Fitting a nanobody to a bacterial mRNA interferase

How can a binder cover greasy side chains while satisfying the charges right beside them? That is the problem at this site on a bacterial mRNA interferase, where an acidic helix lies next to a partly hydrophobic loop and strand. All structures and outcomes here are computer predictions, with nothing measured in an assay.

Target sequence: MTAVYLRRDVVDVILDPRVGSEQKGTRPCLIVQNDVGNQYAPTTIVVPFTDLKNVKKMYPTLVKVDAGEGGLALDSAALCAQIVTIDKSRIKKKRGTVSETTMEEIEEALKISLDLH

Starting nanobody: QVQLVESGGGSVQAGGSLRLSCAASGTTSGVVLYGWFRQAPGKEREGVAALRTTDGKTYYADSVKGRFTVSLDNAKNTVYLQMNSLKPEDTALYYCAAASFFTSSPLKAENYQYWGQGTQVTVSA

Computed backbone of the complex, before any changes:
């Protein structure tokens, strides 16, 4: 059986370059799609992390995640306003899994981002 | 900008109770986390309790669990810390803090953007 990436997994994702301010290479992302979708769809839904030092302004759509959690090497921010659907073929490897309590913080930030109650 | 003003500090004998208040004003609609911190002379500031505003989830340091309760009155934008069964080691300057972002570590001072001036709590043996 091939590996299945699940909700709360931190994975390395290969992002395509974008015009102008492109970033190349692999970025850590958090899988936020439900696990039925993760099992059966060719795509999943992720939220990217960025190094905390790159964050210029803090918003309720951000979640600060400490270095070491989910295999993150640095203090990071989950950018819950940047929800992205990706083809699973873009996933390079799994770094780890965030705790359920951290996932609850992510879920609160996602609700704000999407105006859900 | 968020302004925080603590009140309710004072002197009390061991075993007593105090209730601290933190009145928040300014752009409070963006605040998602309130925290209480304390600092004793010669020690680092430590997290005591925190409250997530979106659903009311609370967080406590092990040293205060079962003795302290954090709560929020949304109508008054006031955060409370009810401190029961006070011990001499609870003696400290207590600070209210707020943040406009979520964190995996809500009891770490580095995760808070706005701070009050503090209110002194002194617990006599």

Numbering runs sequentially along each chain, not by an antibody scheme. Substitutions are always in the binder, whose recognition loops are CDR1, CDR2 and CDR3. Each round modifies the running best, initially the starting nanobody.

Round 1. In CDR2, T54 hydrogen-bonds to target E108 and Y59 to target E105. Would T to Y at position 54 and Y to R at position 59 make a better binder?

Result: Probably not; it looks far worse and is set aside. Y54 rests against target I112, while R59 only grazes target T101. Losing both hydrogen bonds to the helix may explain the drop.

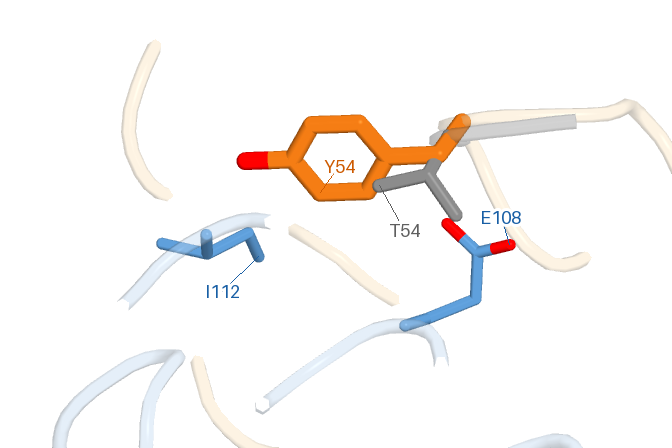
T to Y at position 54 near target E108 and I112, with the old side chain gray, the new one orange and target residues blue. These views use one predicted model apiece and draw its polar contacts as dashes; the text counts only contacts that most of the models share.

Round 2. R52 in CDR2 forms a salt bridge with target E105. In CDR3, F101 lies against target M58 and K64, and S104 hydrogen-bonds to the target backbone. Do R to G at position 52, F to P at 101 and S to Y at 104 strengthen the hold?

Result: No, predicted binding is far weaker, and the variant is dropped. It cannot be placed reliably on the target. A charge pair and an aromatic ring disappear together, so blame cannot be divided.

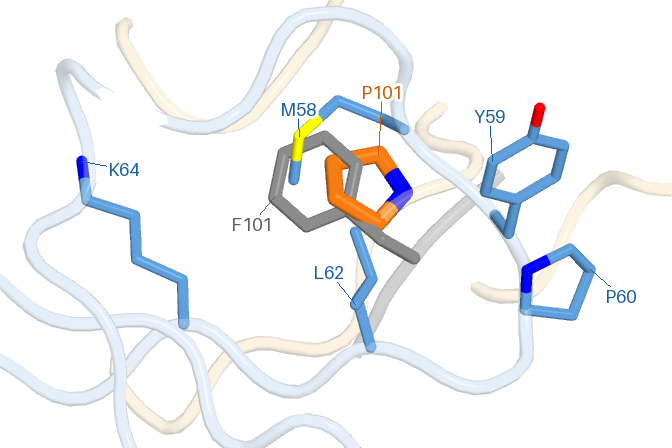
F to P at position 101, laid onto the earlier pose near target M58 and K64.

Round 3. Binder T54, Y59 and N111 (CDR3) hydrogen-bond to target E108, E105 and K64, respectively. Do T to A at position 54, Y to R at 59 and N to G at 111 hurt binding?

Result: Yes, predicted binding suffers, and the running best stands. R59 gains a salt bridge with target E105, but A54 and G111 lack hydrogen-bonding side chains, and binder E110 loses its salt bridge with target K64. The losses apparently outweigh the gain.

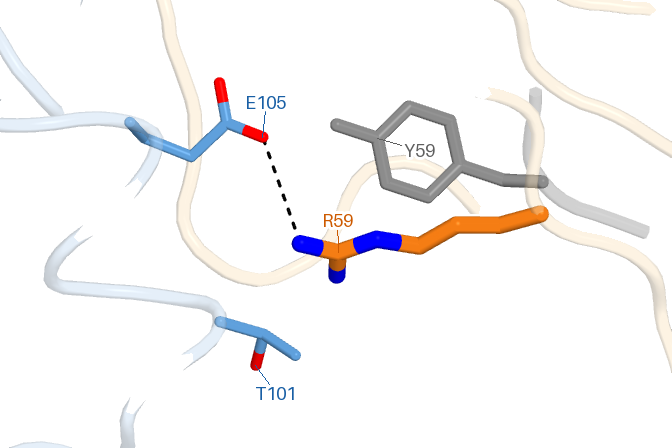
Y to R at position 59 near target T101 and E105.

Round 4. Binder Y59 bonds to target E105, F101 covers target M58 and K64, and T103 in CDR3 skims the surface. Do Y to H at position 59, F to Y at 101 and T to K at 103 destabilize the association?

Result: Yes, the modelled association is far less stable, and nothing is kept. With no dependable pose, there are no contacts to explain why.

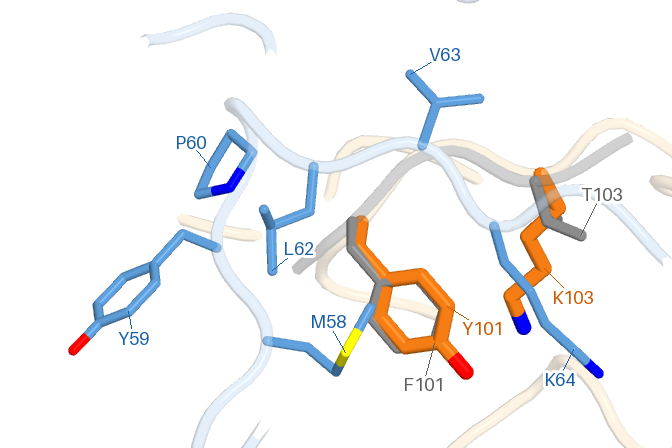
F to Y at position 101 and T to K at 103 near target M58, V63 and K64.

Round 5. In CDR3, S100 brushes target Y59 and P60, and P106 has no lasting contact. Is the interaction likely to be reinforced by S to T at position 100 and P to R at 106?

Result: No, it is likely left about as it is, so the running best stays. T100 hydrogen-bonds to the backbone of target M58, and R106 forms a salt bridge with target E105. However, binder Y59 loses its bond to E105, and S104 its bonds to the backbone of target K64 and D66. Gains and losses seem to cancel.

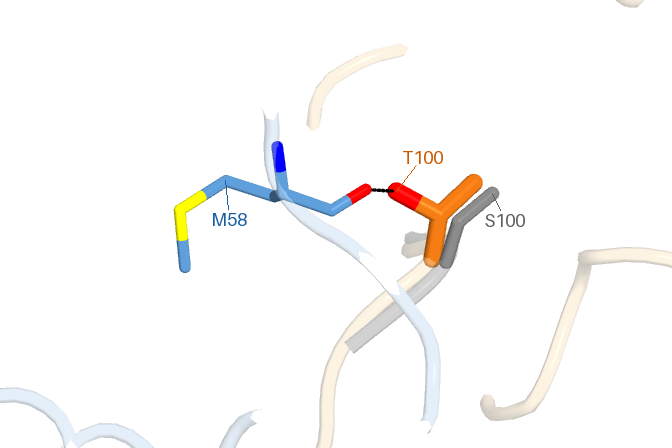
S to T at position 100 near target M58.

Round 6. V32 in CDR1 rests on target P60, T54 bonds to target E108, T103 makes glancing contact, and S105 in CDR3 bonds to target D66. Is affinity intact after V to T at position 32, T to V at 54, T to P at 103 and S to P at 105?

Result: No, predicted affinity drops sharply, and the variant is discarded. No convincing pose emerges. The prolines may distort CDR3, though the other substitutions also remove chemistry suited to their partners.

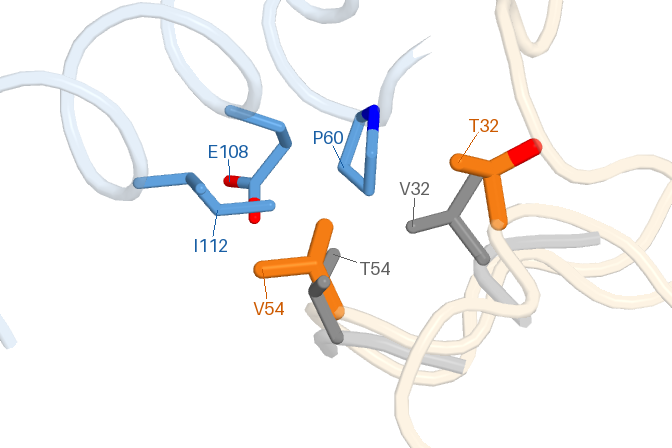
T to V at position 54 and V to T at 32, laid onto the earlier pose near target P60, E108 and I112.

Round 7. In CDR3, S100 lightly touches target Y59 and P60, and Q113 target M58. Would S to A at position 100 and Q to L at 113 improve the binder?

Result: Probably not; it looks worse and is not kept. A100 retains the faint contacts, and L113 makes no steady one. Such small changes in contact do not explain the decline.

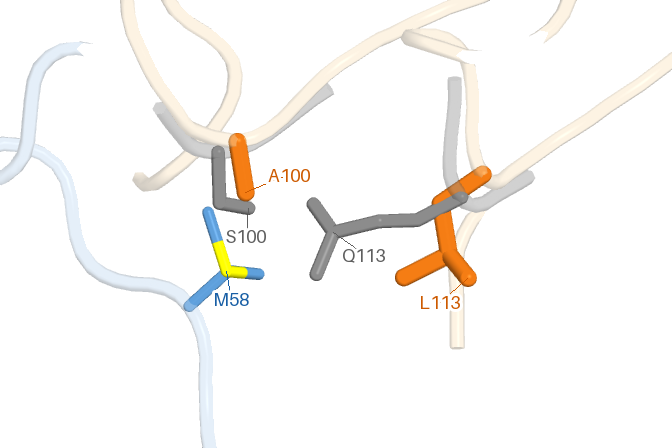
S to A at position 100 and Q to L at 113 near target M58.

Round 8. Binder S100 grazes the target loop, S105 hydrogen-bonds to target D66, and P106 has no steady partner. Do S to T at position 100, S to K at 105 and P to R at 106 strengthen the hold?

Result: Yes, predicted binding strengthens, and this becomes the running best. T100 and R106 repeat their round 5 contacts, with the same losses at binder Y59 and S104, while K105 forms a salt bridge with target D66. Only K105 distinguishes this variant from that one, so in this setting a charged partner for the aspartate probably supplies the gain.

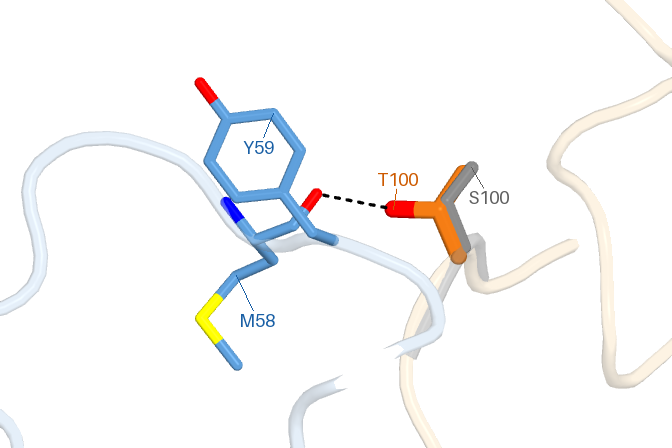
S to T at position 100 near target M58 and Y59.

Round 9. F102 in CDR3 nestles among target P60, V63, E105, E108, A109 and I112, while T103 skims target K64 and E105. Do F to L at position 102 and T to N at 103 hurt binding?

Result: Yes, predicted binding suffers badly, and neither is kept. L102 preserves backbone hydrogen bonds with target L62 and K64 but loses contact with P60, V63 and I112. N103 makes the same faint contacts as before. An underfilled hydrophobic pocket is the likeliest cause, though the substitutions are not tested separately.

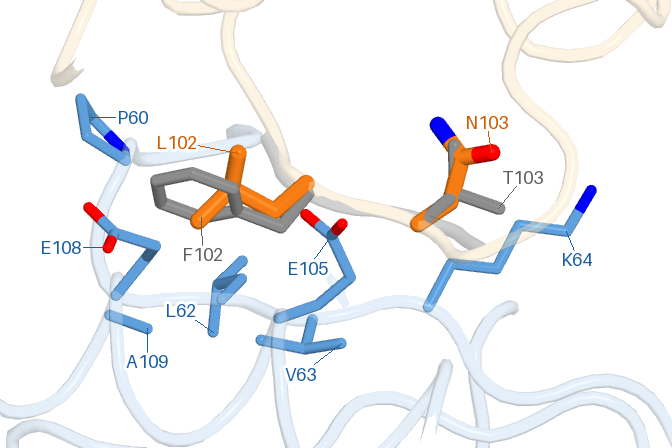
F to L at position 102 and T to N at 103 near target P60, V63 and A109.

Round 10. G30 in CDR1 grazes target P60, F101 covers target M58, L62 and K64, F102 fills its pocket, and N111 bonds to target K64. Do G to K at position 30, F to G at 101, F to K at 102 and N to E at 111 destabilize the association?

Result: Yes, predicted stability falls steeply, and the running best stands. The variant has no trustworthy pose. Removing both rings and offering a charge to a greasy pocket are plausible causes.

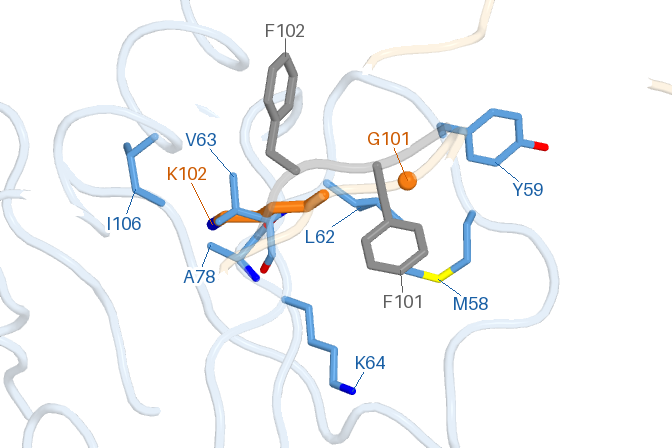
F to K at position 102 and F to G at 101, laid onto the earlier pose near target M58, L62 and V63.

Round 11. Binder R52 and R106 both pair with target E105, and S104 contacts target T101 and T102. Is the interaction likely to be reinforced by R to V at position 52, S to D at 104 and R to N at 106?

Result: No, it is likely undermined severely, and nothing carries forward. The binder's placement is uncertain. Removing both arginines while adding an acid probably makes it a poor match for the acidic helix.

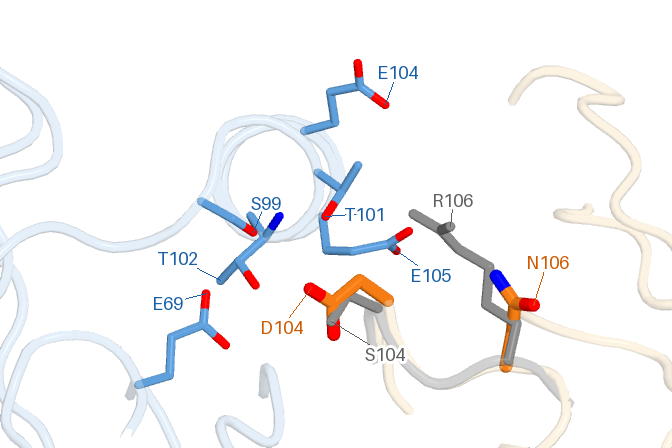
S to D at position 104 and R to N at 106, laid onto the earlier pose near target T101, T102 and E105.

Round 12. Binder G30 hardly reaches target P60, and R106 pairs with target E105. Do G to L at position 30 and R to N at 106 leave affinity unchanged?

Result: No, predicted affinity increases, making this the running best. L30 settles against target P60, while N106 has no lasting contact. The added hydrophobic contact may drive the gain, and the salt bridge from position 106 appears dispensable while R52 remains.

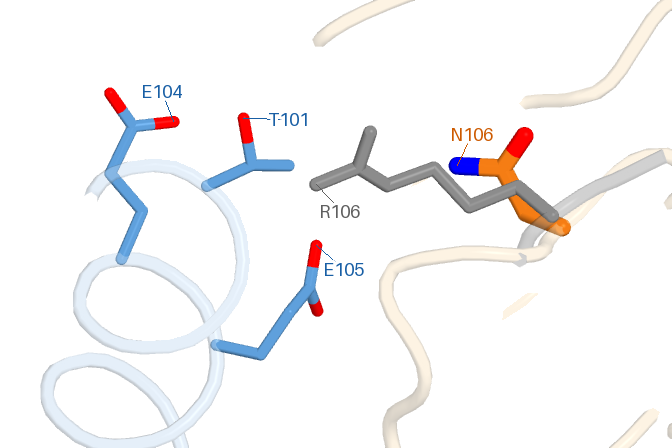
R to N at position 106 near target E104 and E105.

Round 13. In CDR2, R52 pairs with target E105, D55 sits near the like-charged target E108, and Y59 now only brushes E105. Would R to E at position 52, D to E at 55 and Y to H at 59 make a better binder?

Result: Probably not; it looks far worse and is dropped. No reliable pose is found. Reversing the charge at position 52 plausibly turns attraction to the helix into repulsion.

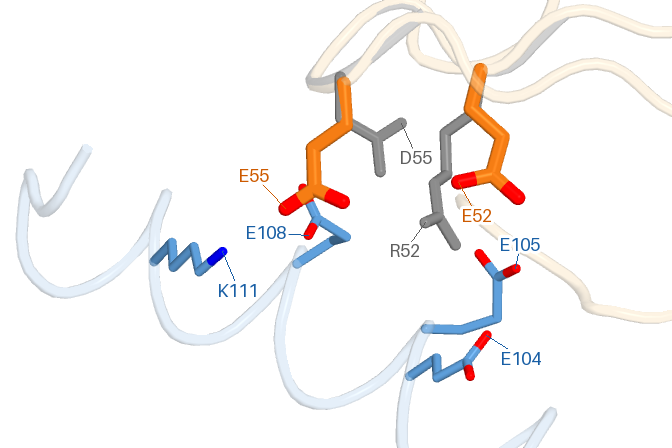
R to E at position 52 and D to E at 55, laid onto the earlier pose near target E105 and E108.

Round 14. L33 in CDR1 and A99 and N106 in CDR3 have no steady target contact, while S104 leans on target T101. Do L to Y at position 33, A to M at 99, S to V at 104 and N to R at 106 strengthen the hold?

Result: Yes, predicted binding strengthens, giving a new running best. Y33 lies against target E105 and hydrogen-bonds to it, R106 regains its salt bridge there, and the backbone of binder T103 bonds to it too. V104 covers target T101 and T102, while M99 stays out of steady contact. Fuller engagement of the helix probably helps, but no substitution can be credited alone.

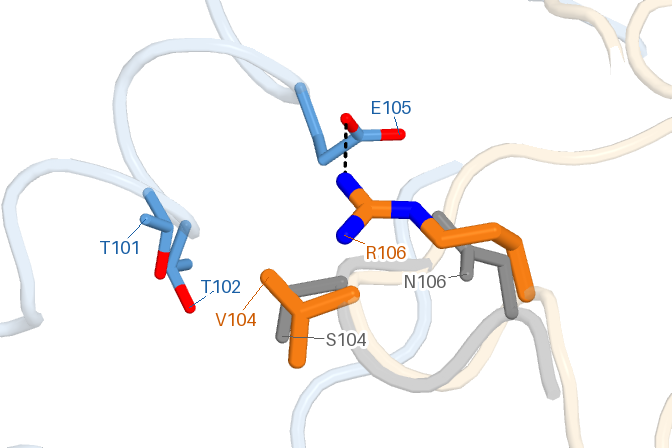
S to V at position 104 and N to R at 106 near target T101, T102 and E105.

Round 15. Binder Y59 grazes target E105, and F101 covers target M58, L62 and K64. Do Y to V at position 59 and F to D at 101 hurt binding?

Result: Yes, predicted binding suffers greatly, and the running best stands. No pose is dependable. Aspartate is probably a poor replacement for a ring on this largely nonpolar patch, although V59 may contribute.

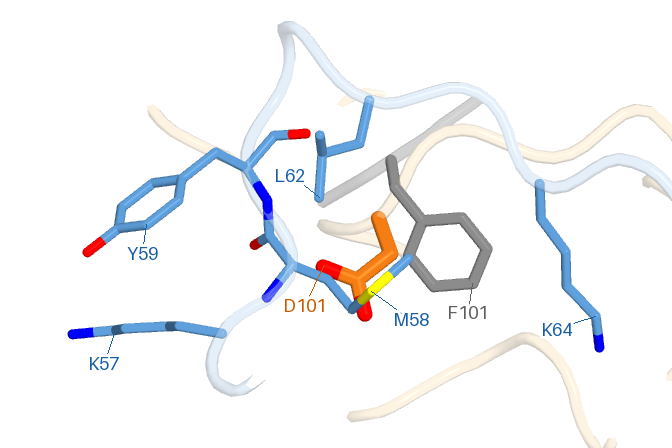
F to D at position 101, laid onto the earlier pose near target M58, L62 and K64.

The best design overall comes from round 14. It carries L30, Y33, M99, T100, V104, K105 and R106, and is predicted to bind far better than the start, with a confidently modelled interface.

Final nanobody: QVQLVESGGGSVQAGGSLRLSCAASGTTSLVVYYGWFRQAPGKEREGVAALRTTDGKTYYADSVKGRFTVSLDNAKNTVYLQMNSLKPEDTALYYCAAMTFFTVKRLKAENYQYWGQGTQVTVSA

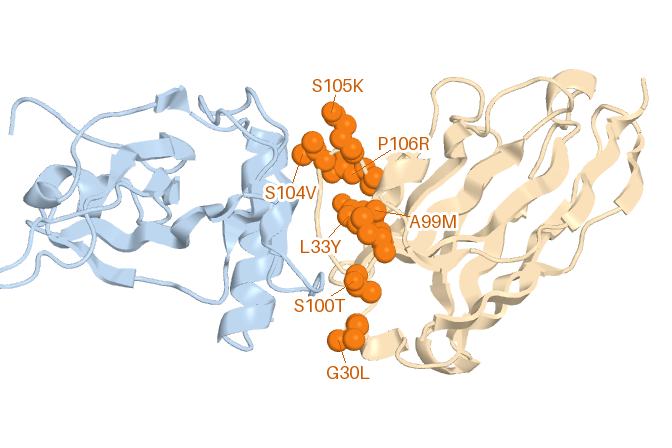
The final complex, with the target pale blue, the binder pale orange and side chains that differ from the start as orange spheres.

What does this target want? The predictions favor an aromatic core in CDR3: F102 in the pocket lined by target P60, V63, A109 and I112, its backbone paired with the target strand, and F101 over target M58 and L62. Around it they favor hydrophobic side chains at binder positions 30 and 32, against target P60, and at 104, against target T101 and T102.

The target's acids are best met with positive charges or hydrogen-bond donors: binder K105 for D66, K57 for E104, T54 for E108, and R52 and Y33 for E105, where R106 seems optional. Binder T100 and N111 add hydrogen bonds to the target's loop and strand.

The predictions discourage replacing either phenylalanine, losing R52 or the hydroxyl of T54, adding acids opposite the helix, and putting prolines into the contacting stretch of CDR3. Because substitutions arrive in groups, these warnings are firmer for the combinations than for any single position.